# Editing an antibody Fv against a Bacteroidales helix-turn-helix domain-containing protein

Target sequence: MDNQDVCLRLDISPRTLQTLRDTGRLAFTQIQRKIYYRPEDVEKLMAYVAMKRKEKAVREKRKNE

Starting Fv, with heavy and light chains each numbered sequentially: VH: QVQLVQSGAEVKKPGSSVKVSCKASGGTFDRIIISWVRQAPGQGLEWMGWIVIDNGDTNYAQKFQGRVIITADESSNTAYMELNSLKSEDTAVYYCAKLERFPSSSGYHSGDAVLAIWGQGTMVTVSS VL: DIVLTQTPLSLPVSLGDQASISCRSSQSLLDSYGNNGLHWYLQKPGQSPKLLIYKASNRYSGVPDRFSGSGSGTDFTLKISRVEAEDLGVYFCSQIYQGFPATFGAGTKLELK

Predicted complex (target, then binder):
Amino acid sequence: MDNQDVCLRLDISPRTLQTLRDTGRLAFTQIQRKIYYRPEDVEKLMAYVAMKRKEKAVREKRKNE
Amino acid sequence: QVQLVQSGAEVKKPGSSVKVSCKASGGTFDRIIISWVRQAPGQGLEWMGWIVIDNGDTNYAQKFQGRVIITADESSNTAYMELNSLKSEDTAVYYCAKLERFPSSSGYHSGDAVLAIWGQGTMVTVSS
Amino acid sequence: DIVLTQTPLSLPVSLGDQASISCRSSQSLLDSYGNNGLHWYLQKPGQSPKLLIYKASNRYSGVPDRFSGSGSGTDFTLKISRVEAEDLGVYFCSQIYQGFPATFGAGTKLELK
Repeated sequence: MDNQDVCLRLDISPRTLQTLRDTGRLAFTQIQRKIYYRPEDVEKLMAYVAMKRKEKAVREKRKNE
Repeated sequence: QVQLVQSGAEVKKPGSSVKVSCKASGGTFDRIIISWVRQAPGQGLEWMGWIVIDNGDTNYAQKFQGRVIITADESSNTAYMELNSLKSEDTAVYYCAKLERFPSSSGYHSGDAVLAIWGQGTMVTVSS
Repeated sequence: DIVLTQTPLSLPVSLGDQASISCRSSQSLLDSYGNNGLHWYLQKPGQSPKLLIYKASNRYSGVPDRFSGSGSGTDFTLKISRVEAEDLGVYFCSQIYQGFPATFGAGTKLELK
């Protein structure tokens, strides 16, 4: 999978994907300045991303109350 | 080559707040990620949170959520950790540490995020 | 959170002895690329932690070759082949396996008999 594939699969921005890389949450390989990901590692993140999205929604609802 | 220099020791009263600074200098900086880790006297290490200096993205340990605020000033490569509502059990040395990556020779980045460079520590004493 | 359990908590030695320190993880630290996200630090009295070993077995720059790391999955070992006075202090294992939170072992104090 490349960057675009992961962003589509996880429904995340390129900025969020960069943070997942830089903090070591998503393993990757870089070949000739292109970044690739294993599908199994991306799938393991589905629950994490869903949880973080839910937490953000709760926080924003409380901010508007 | 990269060095992290922290602000000086502080003595605080219960209920007050402390703000510790951590300035990164030396070397070439692409993206700087600073973690805050504390150590109570005679105790182990406890991760508090991290910040990405260039964009201000943060993540906090659940234990400190709501009491810790981590901020940064990108222009000076300085991170700040503010801990509010201090209690005596917050007496500790507070470290900043820079996240480094150690890829394989083939360019693989897995298991290689490491807190490799540490500041000198800042003693915060909370006493009445 | 991933719990790291170190044994022993105190390790009295004589200079020149071999020393062996264990770290056990509550879950596997072996990733899909075959790397172990387990790291070792030494903290000397009054100092910040210093990185010794990263990814279970790789010595950090400037670390003497008398330090070696081994293990995989849940069981990891740090060995010192000939203890020197500068090696005394507290040893921690640590992990950032699949990102934060980072966790640390409770430490092993290497001290003279």

All structures and binding outcomes described here were computed, and none was measured in an assay.

## 1. Heavy G107H and light G99H

Together, heavy G107H and light G99H appeared detrimental to predicted binding relative to the parent, meaning the best design so far. The glycines, in CDR-H3 and CDR-L3, had formed backbone hydrogen bonds with target Gln30 and Gly24, respectively. The variant could not be placed reliably. Histidine may have crowded these close approaches, but the edits could not be judged separately.

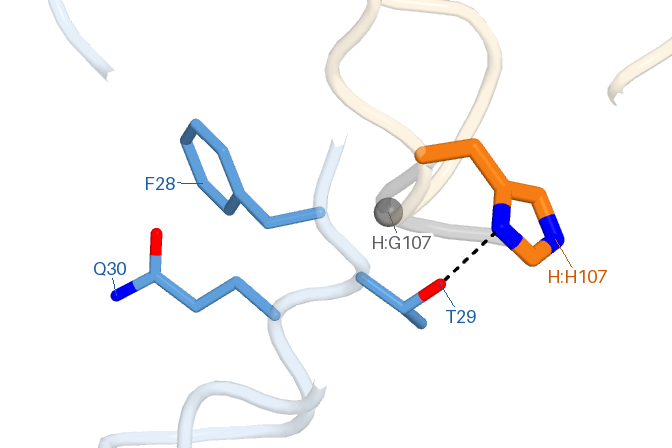
Heavy G107H beside target Phe28, Thr29 and Gln30, with old side chains gray, new ones orange and target residues blue in all close-ups. Each close-up shows one of several predicted models, with close polar atoms joined by dashes; some don't hold up in repeat predictions, and the text doesn't count them.

## 2. Light F100P

Against the parent, light F100P lost on predicted binding. Phe100 of CDR-L3 had rested against target Thr23 while making a backbone hydrogen bond to Arg25. No dependable binding geometry emerged with proline, which removed the aromatic ring and may also have constrained the loop.

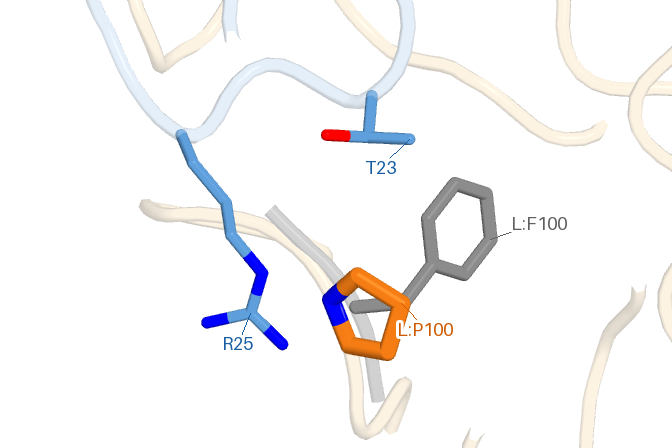
Light F100P with target Thr23 and Arg25.

## 3. Heavy G107I

Heavy G107I was predicted to be roughly affinity-neutral and was not retained. Isoleucine only grazed target Phe28 and Thr29, and the backbone bond to target Gln30 passed to heavy Ser106. Heavy Tyr108 shifted from target Thr29 to Phe28, taking over packing from heavy His109. The loop apparently absorbed the bulk by sliding along the target.

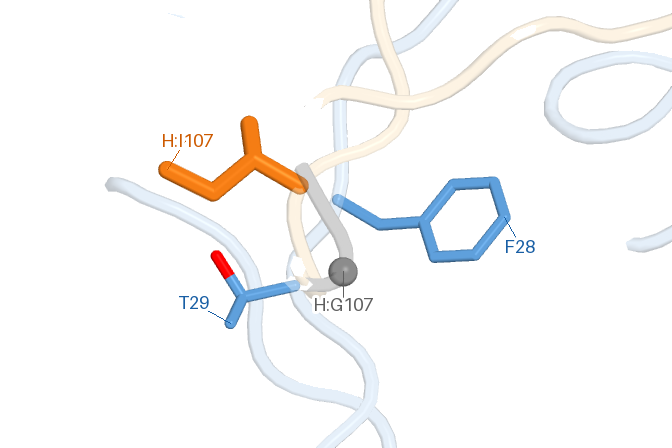
Heavy G107I near target Phe28 and Thr29, with the old binder superimposed on the new pose.

## 4. Heavy L99T and light Y33Q

With heavy L99T and light Y33Q, predicted affinity worsened. Leu99 of CDR-H3 had lain against target Thr23, and Tyr33 of CDR-L1 against target Ala27 and Arg38. Both replacements offered less nonpolar surface, but the variant's position was too uncertain to show which loss mattered.

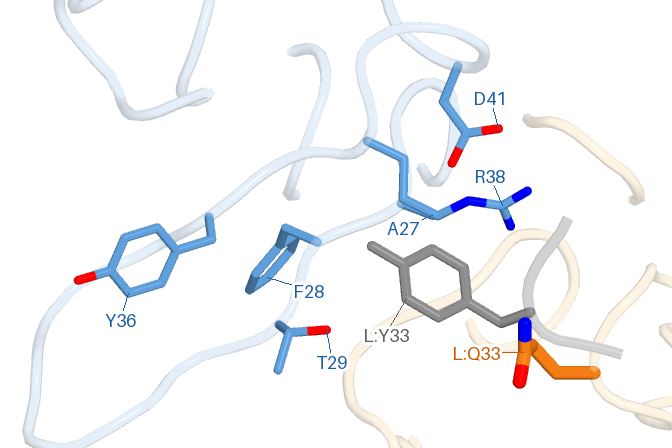
Light Y33Q with target Ala27, Phe28, Thr29, Tyr36, Arg38 and Asp41.

## 5. Light F100M

Light F100M appeared unfavorable for modelled binding. Methionine kept a hydrophobic side chain where phenylalanine had met target Thr23 and Arg25, yet yielded no reliable complex. Taken with the proline result, this suggested that the ring's size or flat shape mattered.

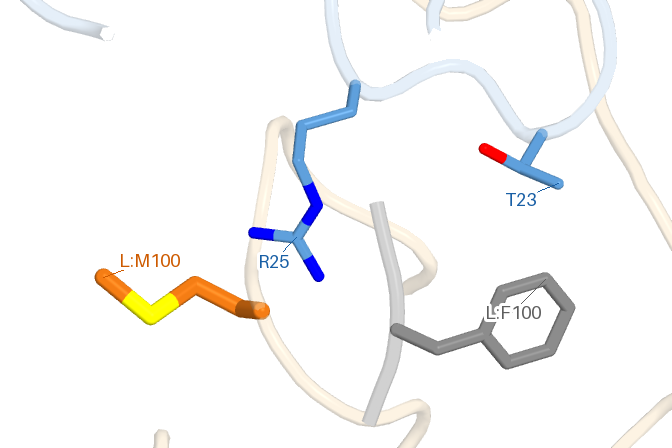
Light F100M near target Thr23 and Arg25, with the variant superimposed on the earlier design's pose.

## 6. Heavy S106Y

Heavy S106Y was predicted to bind less well than the parent. Ser106 of CDR-H3 had made no persistent target contact, and the tyrosine variant had no well-defined placement. Contacts did not explain the result, although a large ring might have disturbed the neighboring backbone pairing with the target.

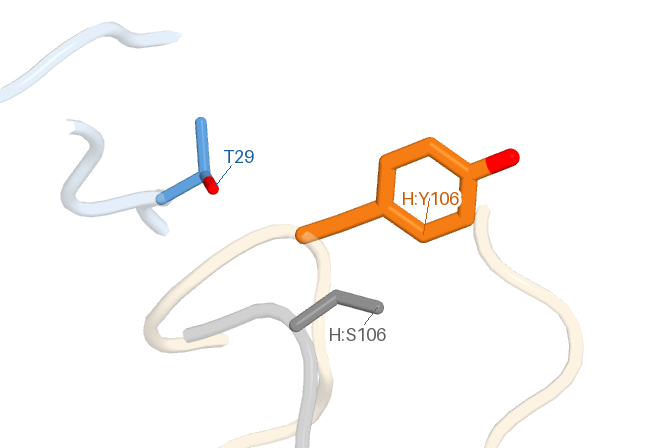
Heavy S106Y near target Thr29, with the variant superimposed on the earlier design's pose.

## 7. Heavy N59E and A113V

Heavy N59E and A113V were jointly predicted to enhance affinity, and the variant became the parent. In CDR-H2, Asn59 had only brushed target Lys52, whereas Glu59 formed a salt bridge with target Arg25 and lay against Tyr48. In CDR-H3, valine turned alanine's marginal contact with target Thr23 and Gly24 into close packing. Charge pairing and better filling were both plausible contributors.

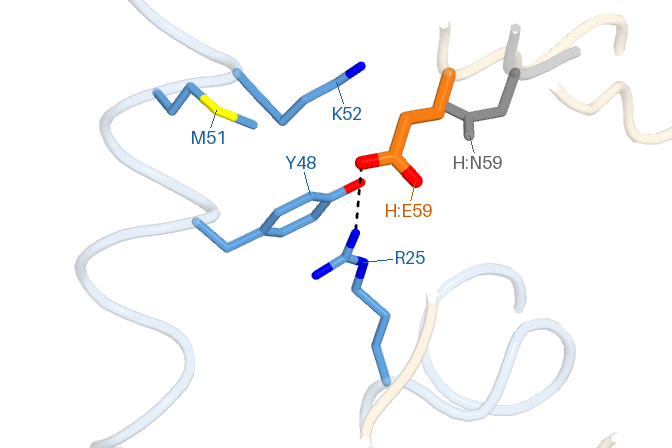
Heavy N59E with target Arg25, Tyr48, Met51 and Lys52.

## 8. Heavy R31K and light F100L

After heavy R31K and light F100L, computed affinity fell. Arg31 of CDR-H1 had touched target Gln18, hydrogen-bonded to Thr19 and formed a salt bridge with Asp22. Lysine, lacking the broad guanidinium group, merely leaned on Asp22. Light Leu100 kept the backbone bond to target Arg25 but lacked the ring, so either edit could have been responsible.

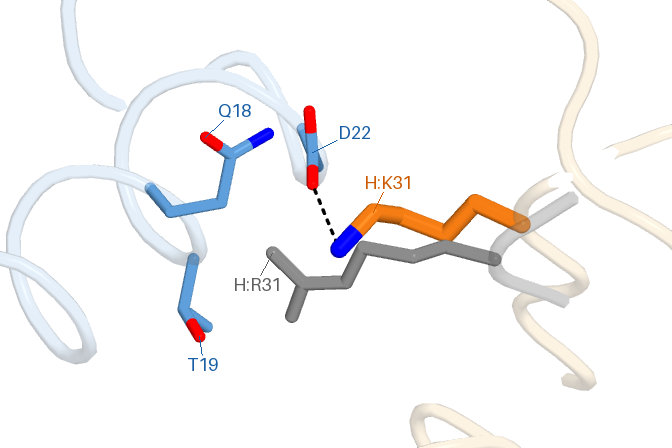
Heavy R31K with target Gln18, Thr19 and Asp22.

## 9. Light G99N

Light G99N appeared detrimental to predicted binding. The backbone bond to target Gly24 disappeared and asparagine found no lasting partner, although light Phe100 gained packing against target Arg25. This part of CDR-L3 may have depended on glycine's small size or conformational freedom.

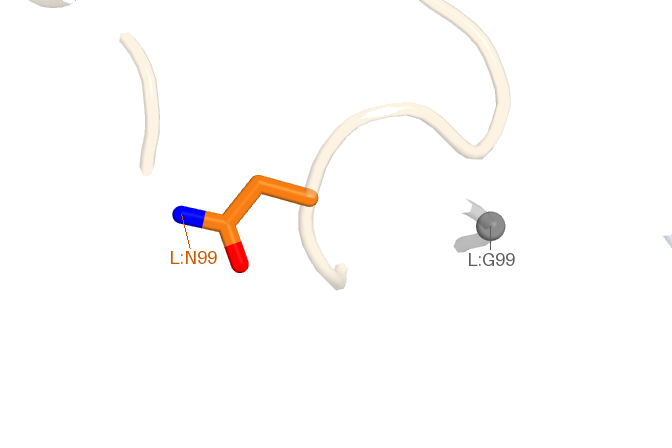
Light G99N, with the old binder superimposed on the new pose and no target residue near enough to draw.

## 10. Heavy R101K

Heavy R101K roughly tied with the parent on computed binding and was not kept. Arg101 of CDR-H3 had hydrogen-bonded to the backbone of target Arg21, whereas lysine lay against target Asp22 and formed a salt bridge with it. Light Tyr33 also lost a hydrogen bond to target Arg38. The exchanges seemed to balance, suggesting that either cation suited this site.

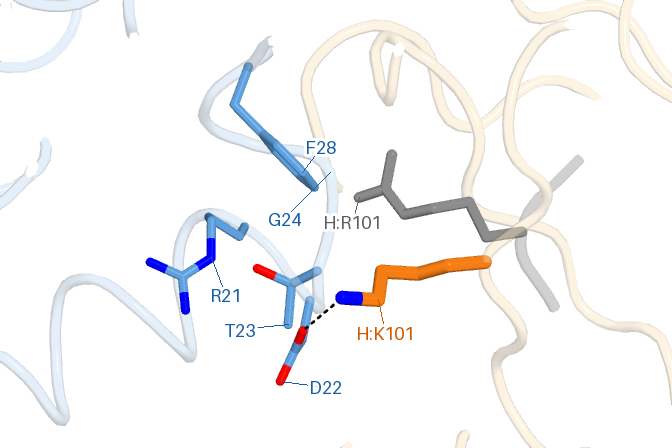
Heavy R101K with target Arg21, Asp22, Thr23, Gly24 and Phe28.

## 11. Heavy N55D

Heavy N55D was an affinity-enhancing change in the prediction and was carried forward. Asn55 of CDR-H2 already rested against target Arg15. Aspartate preserved that fit and added a salt bridge, the probable source of the gain. Elsewhere, light Ser32 gained a hydrogen bond to target Asp41, while light Tyr33 lost its bond to target Arg38.

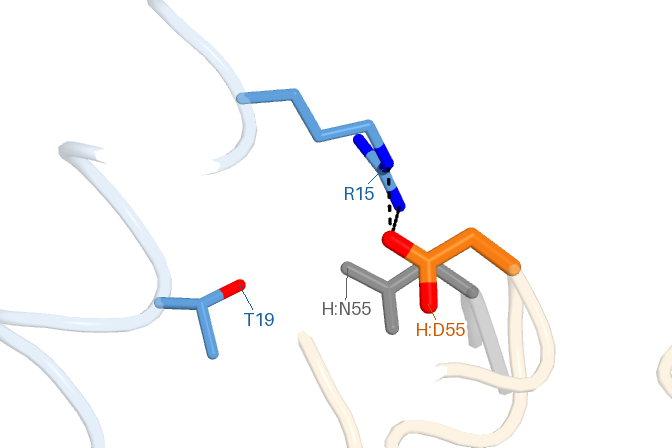
Heavy N55D with target Arg15 and Thr19.

## 12. Heavy V52L

With heavy V52L, predicted affinity was about maintained, and the parent stayed unchanged. Both side chains at this CDR-H2 position only skimmed target Thr19. Heavy Trp50 lost its packing with that threonine, heavy Asp54 its salt bridge with target Arg15, and heavy Glu59 its hydrogen bond to target Tyr48. The contacts did not explain why these losses had so little effect.

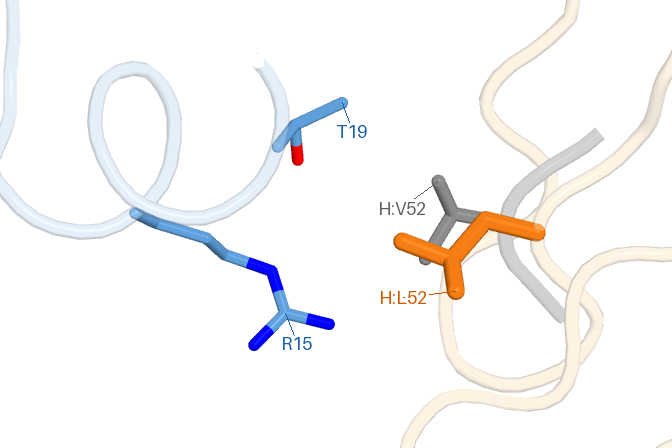
Heavy V52L with target Arg15 and Thr19.

## 13. Light G99F

Light G99F appeared to weaken modelled binding. Like asparagine, phenylalanine lost the backbone bond to target Gly24 and made no stable contact of its own. Light Phe100 also exchanged its backbone bond to target Arg25 for packing. Similar outcomes with polar and aromatic residues suggested that the loop had little room for a side chain here.

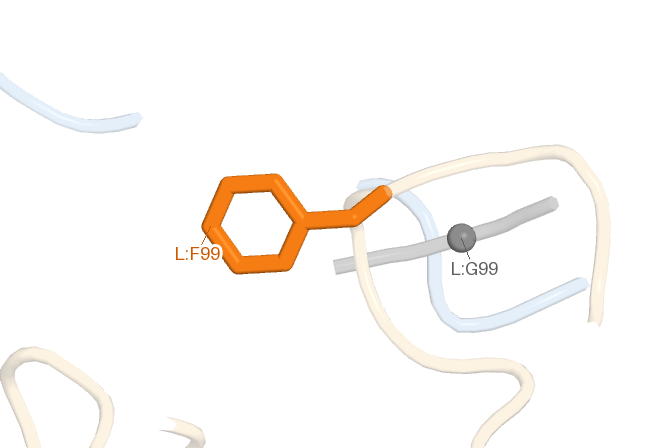
Light G99F, with the old binder superimposed on the new pose and no target residue within drawing range.

## 14. Light Y33Q

Against the parent, light Y33Q made little difference to predicted binding and was not adopted. Glutamine gave up tyrosine's packing against target Ala27, Phe28 and Arg38. Heavy Tyr108 moved from target Thr29 to Ala27, perhaps compensating, while light Ser32 rearranged its bonding to target Arg38 and released Asp41. This cast suspicion on heavy L99T in variant 4, although that variant had a different parent.

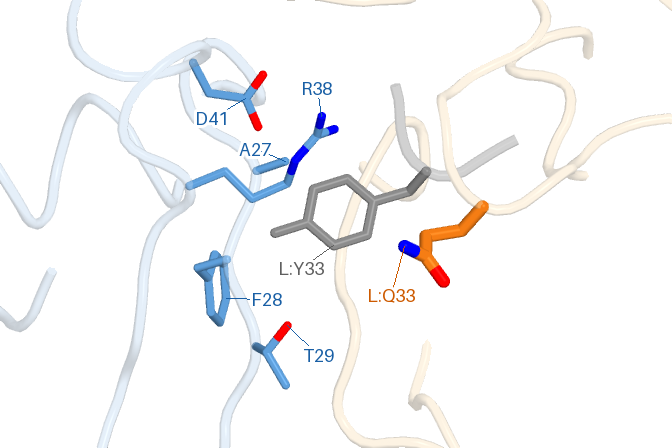
Light Y33Q with target Ala27, Phe28, Thr29, Arg38 and Asp41.

## 15. Heavy E59N and light Q98G

The combination of heavy E59N and light Q98G was predicted to reduce affinity. Restoring asparagine removed the salt bridge to target Arg25 and the hydrogen bond to Tyr48. Light position 98, in CDR-L3, stayed on the fringe of target Gly24 and Arg25 with either residue. The lost carboxylate was the more evident explanation, but an effect of glycine on the loop could not be excluded.

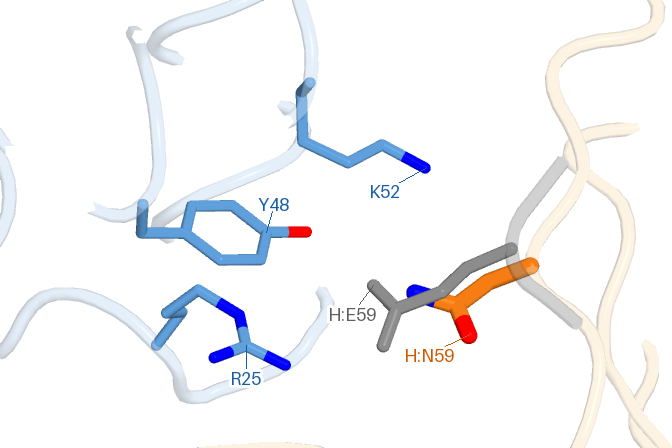
Heavy E59N with target Arg25, Tyr48 and Lys52.

## 16. Heavy V113G

With heavy V113G, predicted affinity worsened sharply. Valine had nestled against target Asp22, Thr23 and Gly24, while glycine made no sustained contact. New packing by heavy Glu59, Tyr60 and Arg101 did not make up the difference. Removing the branched side chain probably left a gap and loosened CDR-H3.

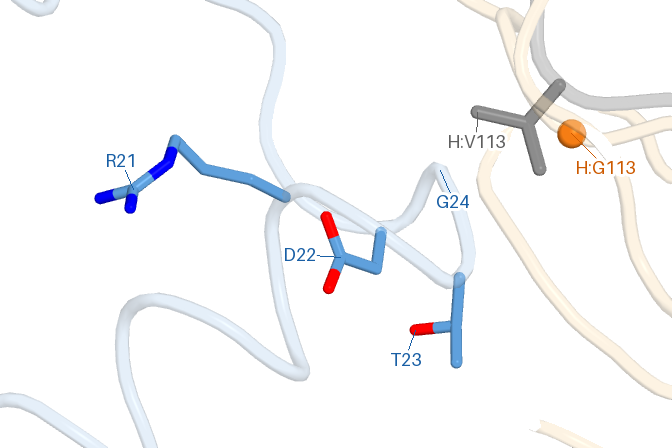
Heavy V113G with target Arg21, Asp22, Thr23 and Gly24.

## 17. Light A102Y

Light A102Y appeared beneficial to predicted binding, and the variant became the parent. Ala102 of CDR-L3 had made no regular target contact. Tyrosine hydrogen-bonded to the backbone of target Thr23 and lay against Arg25, a plausible benefit of combining reach, a ring and a hydroxyl. Heavy Ile33, Glu59 and Tyr60 also gained packing. Light Gly99 lost its bond to target Gly24, suggesting that glycine's value went beyond that bond.

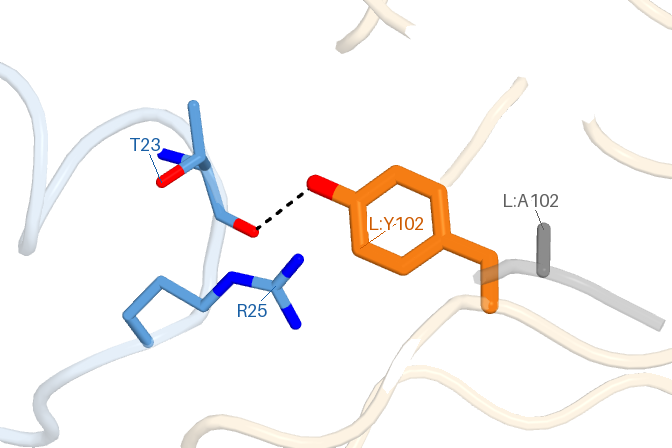
Light A102Y with target Thr23 and Arg25.

## 18. Heavy Y108K

Heavy Y108K lost heavily to the parent on modelled binding. Tyr108 of CDR-H3 had covered target Thr29, whereas lysine made only glancing contact with Phe28 and Thr29. Light Ile96 and Tyr102 also lost their packing against target Gly24 and Arg25, respectively. A flexible cation seemed a poor substitute for a ring on this uncharged patch.

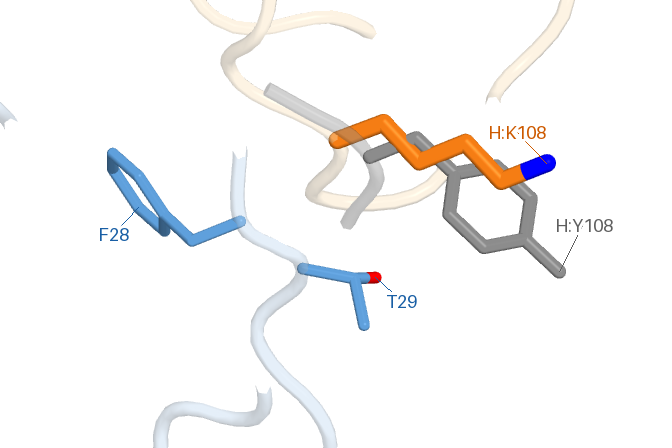
Heavy Y108K with target Phe28 and Thr29.

## What the predictions favored

The best design was variant 17, carrying heavy N55D, N59E and A113V and light A102Y. Its predicted binding was far better than that of the starting Fv, and its interface was modelled with confidence.

Final sequence: VH: QVQLVQSGAEVKKPGSSVKVSCKASGGTFDRIIISWVRQAPGQGLEWMGWIVIDDGDTEYAQKFQGRVIITADESSNTAYMELNSLKSEDTAVYYCAKLERFPSSSGYHSGDVVLAIWGQGTMVTVSS VL: DIVLTQTPLSLPVSLGDQASISCRSSQSLLDSYGNNGLHWYLQKPGQSPKLLIYKASNRYSGVPDRFSGSGSGTDFTLKISRVEAEDLGVYFCSQIYQGFPYTFGAGTKLELK

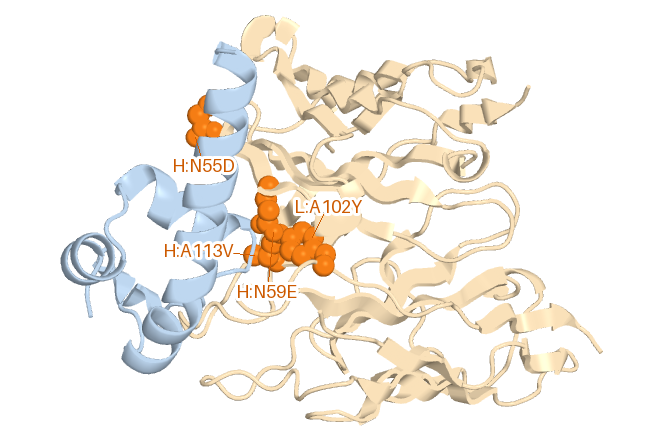
The final complex, with the target pale blue, the binder pale orange and side chains that differ from the start as orange spheres.

The predictions favored side chains that closely covered the target from Asp22 to Arg25: a branched hydrophobe at heavy 113 and tyrosine at light 102. They also favored aromatic rings at heavy 108, against target Thr29, and at light 100, beside backbone pairing of CDR-H3 with target Phe28 and Gln30.

Charges were best matched locally. Acidic residues at heavy 55 and, less certainly, heavy 59 suited target Arg15 and Arg25. Near target Asp22, heavy 101 accepted arginine or lysine, while arginine remained the safer choice at heavy 31.

Heavy V52L, heavy G107I and light Y33Q were tolerated without predicted gain. The changes to avoid, by these predictions, were adding a side chain at light Gly99, placing a bulky ring at heavy 106, replacing light Phe100 and, above all, stripping away the packing of heavy Val113 or Tyr108.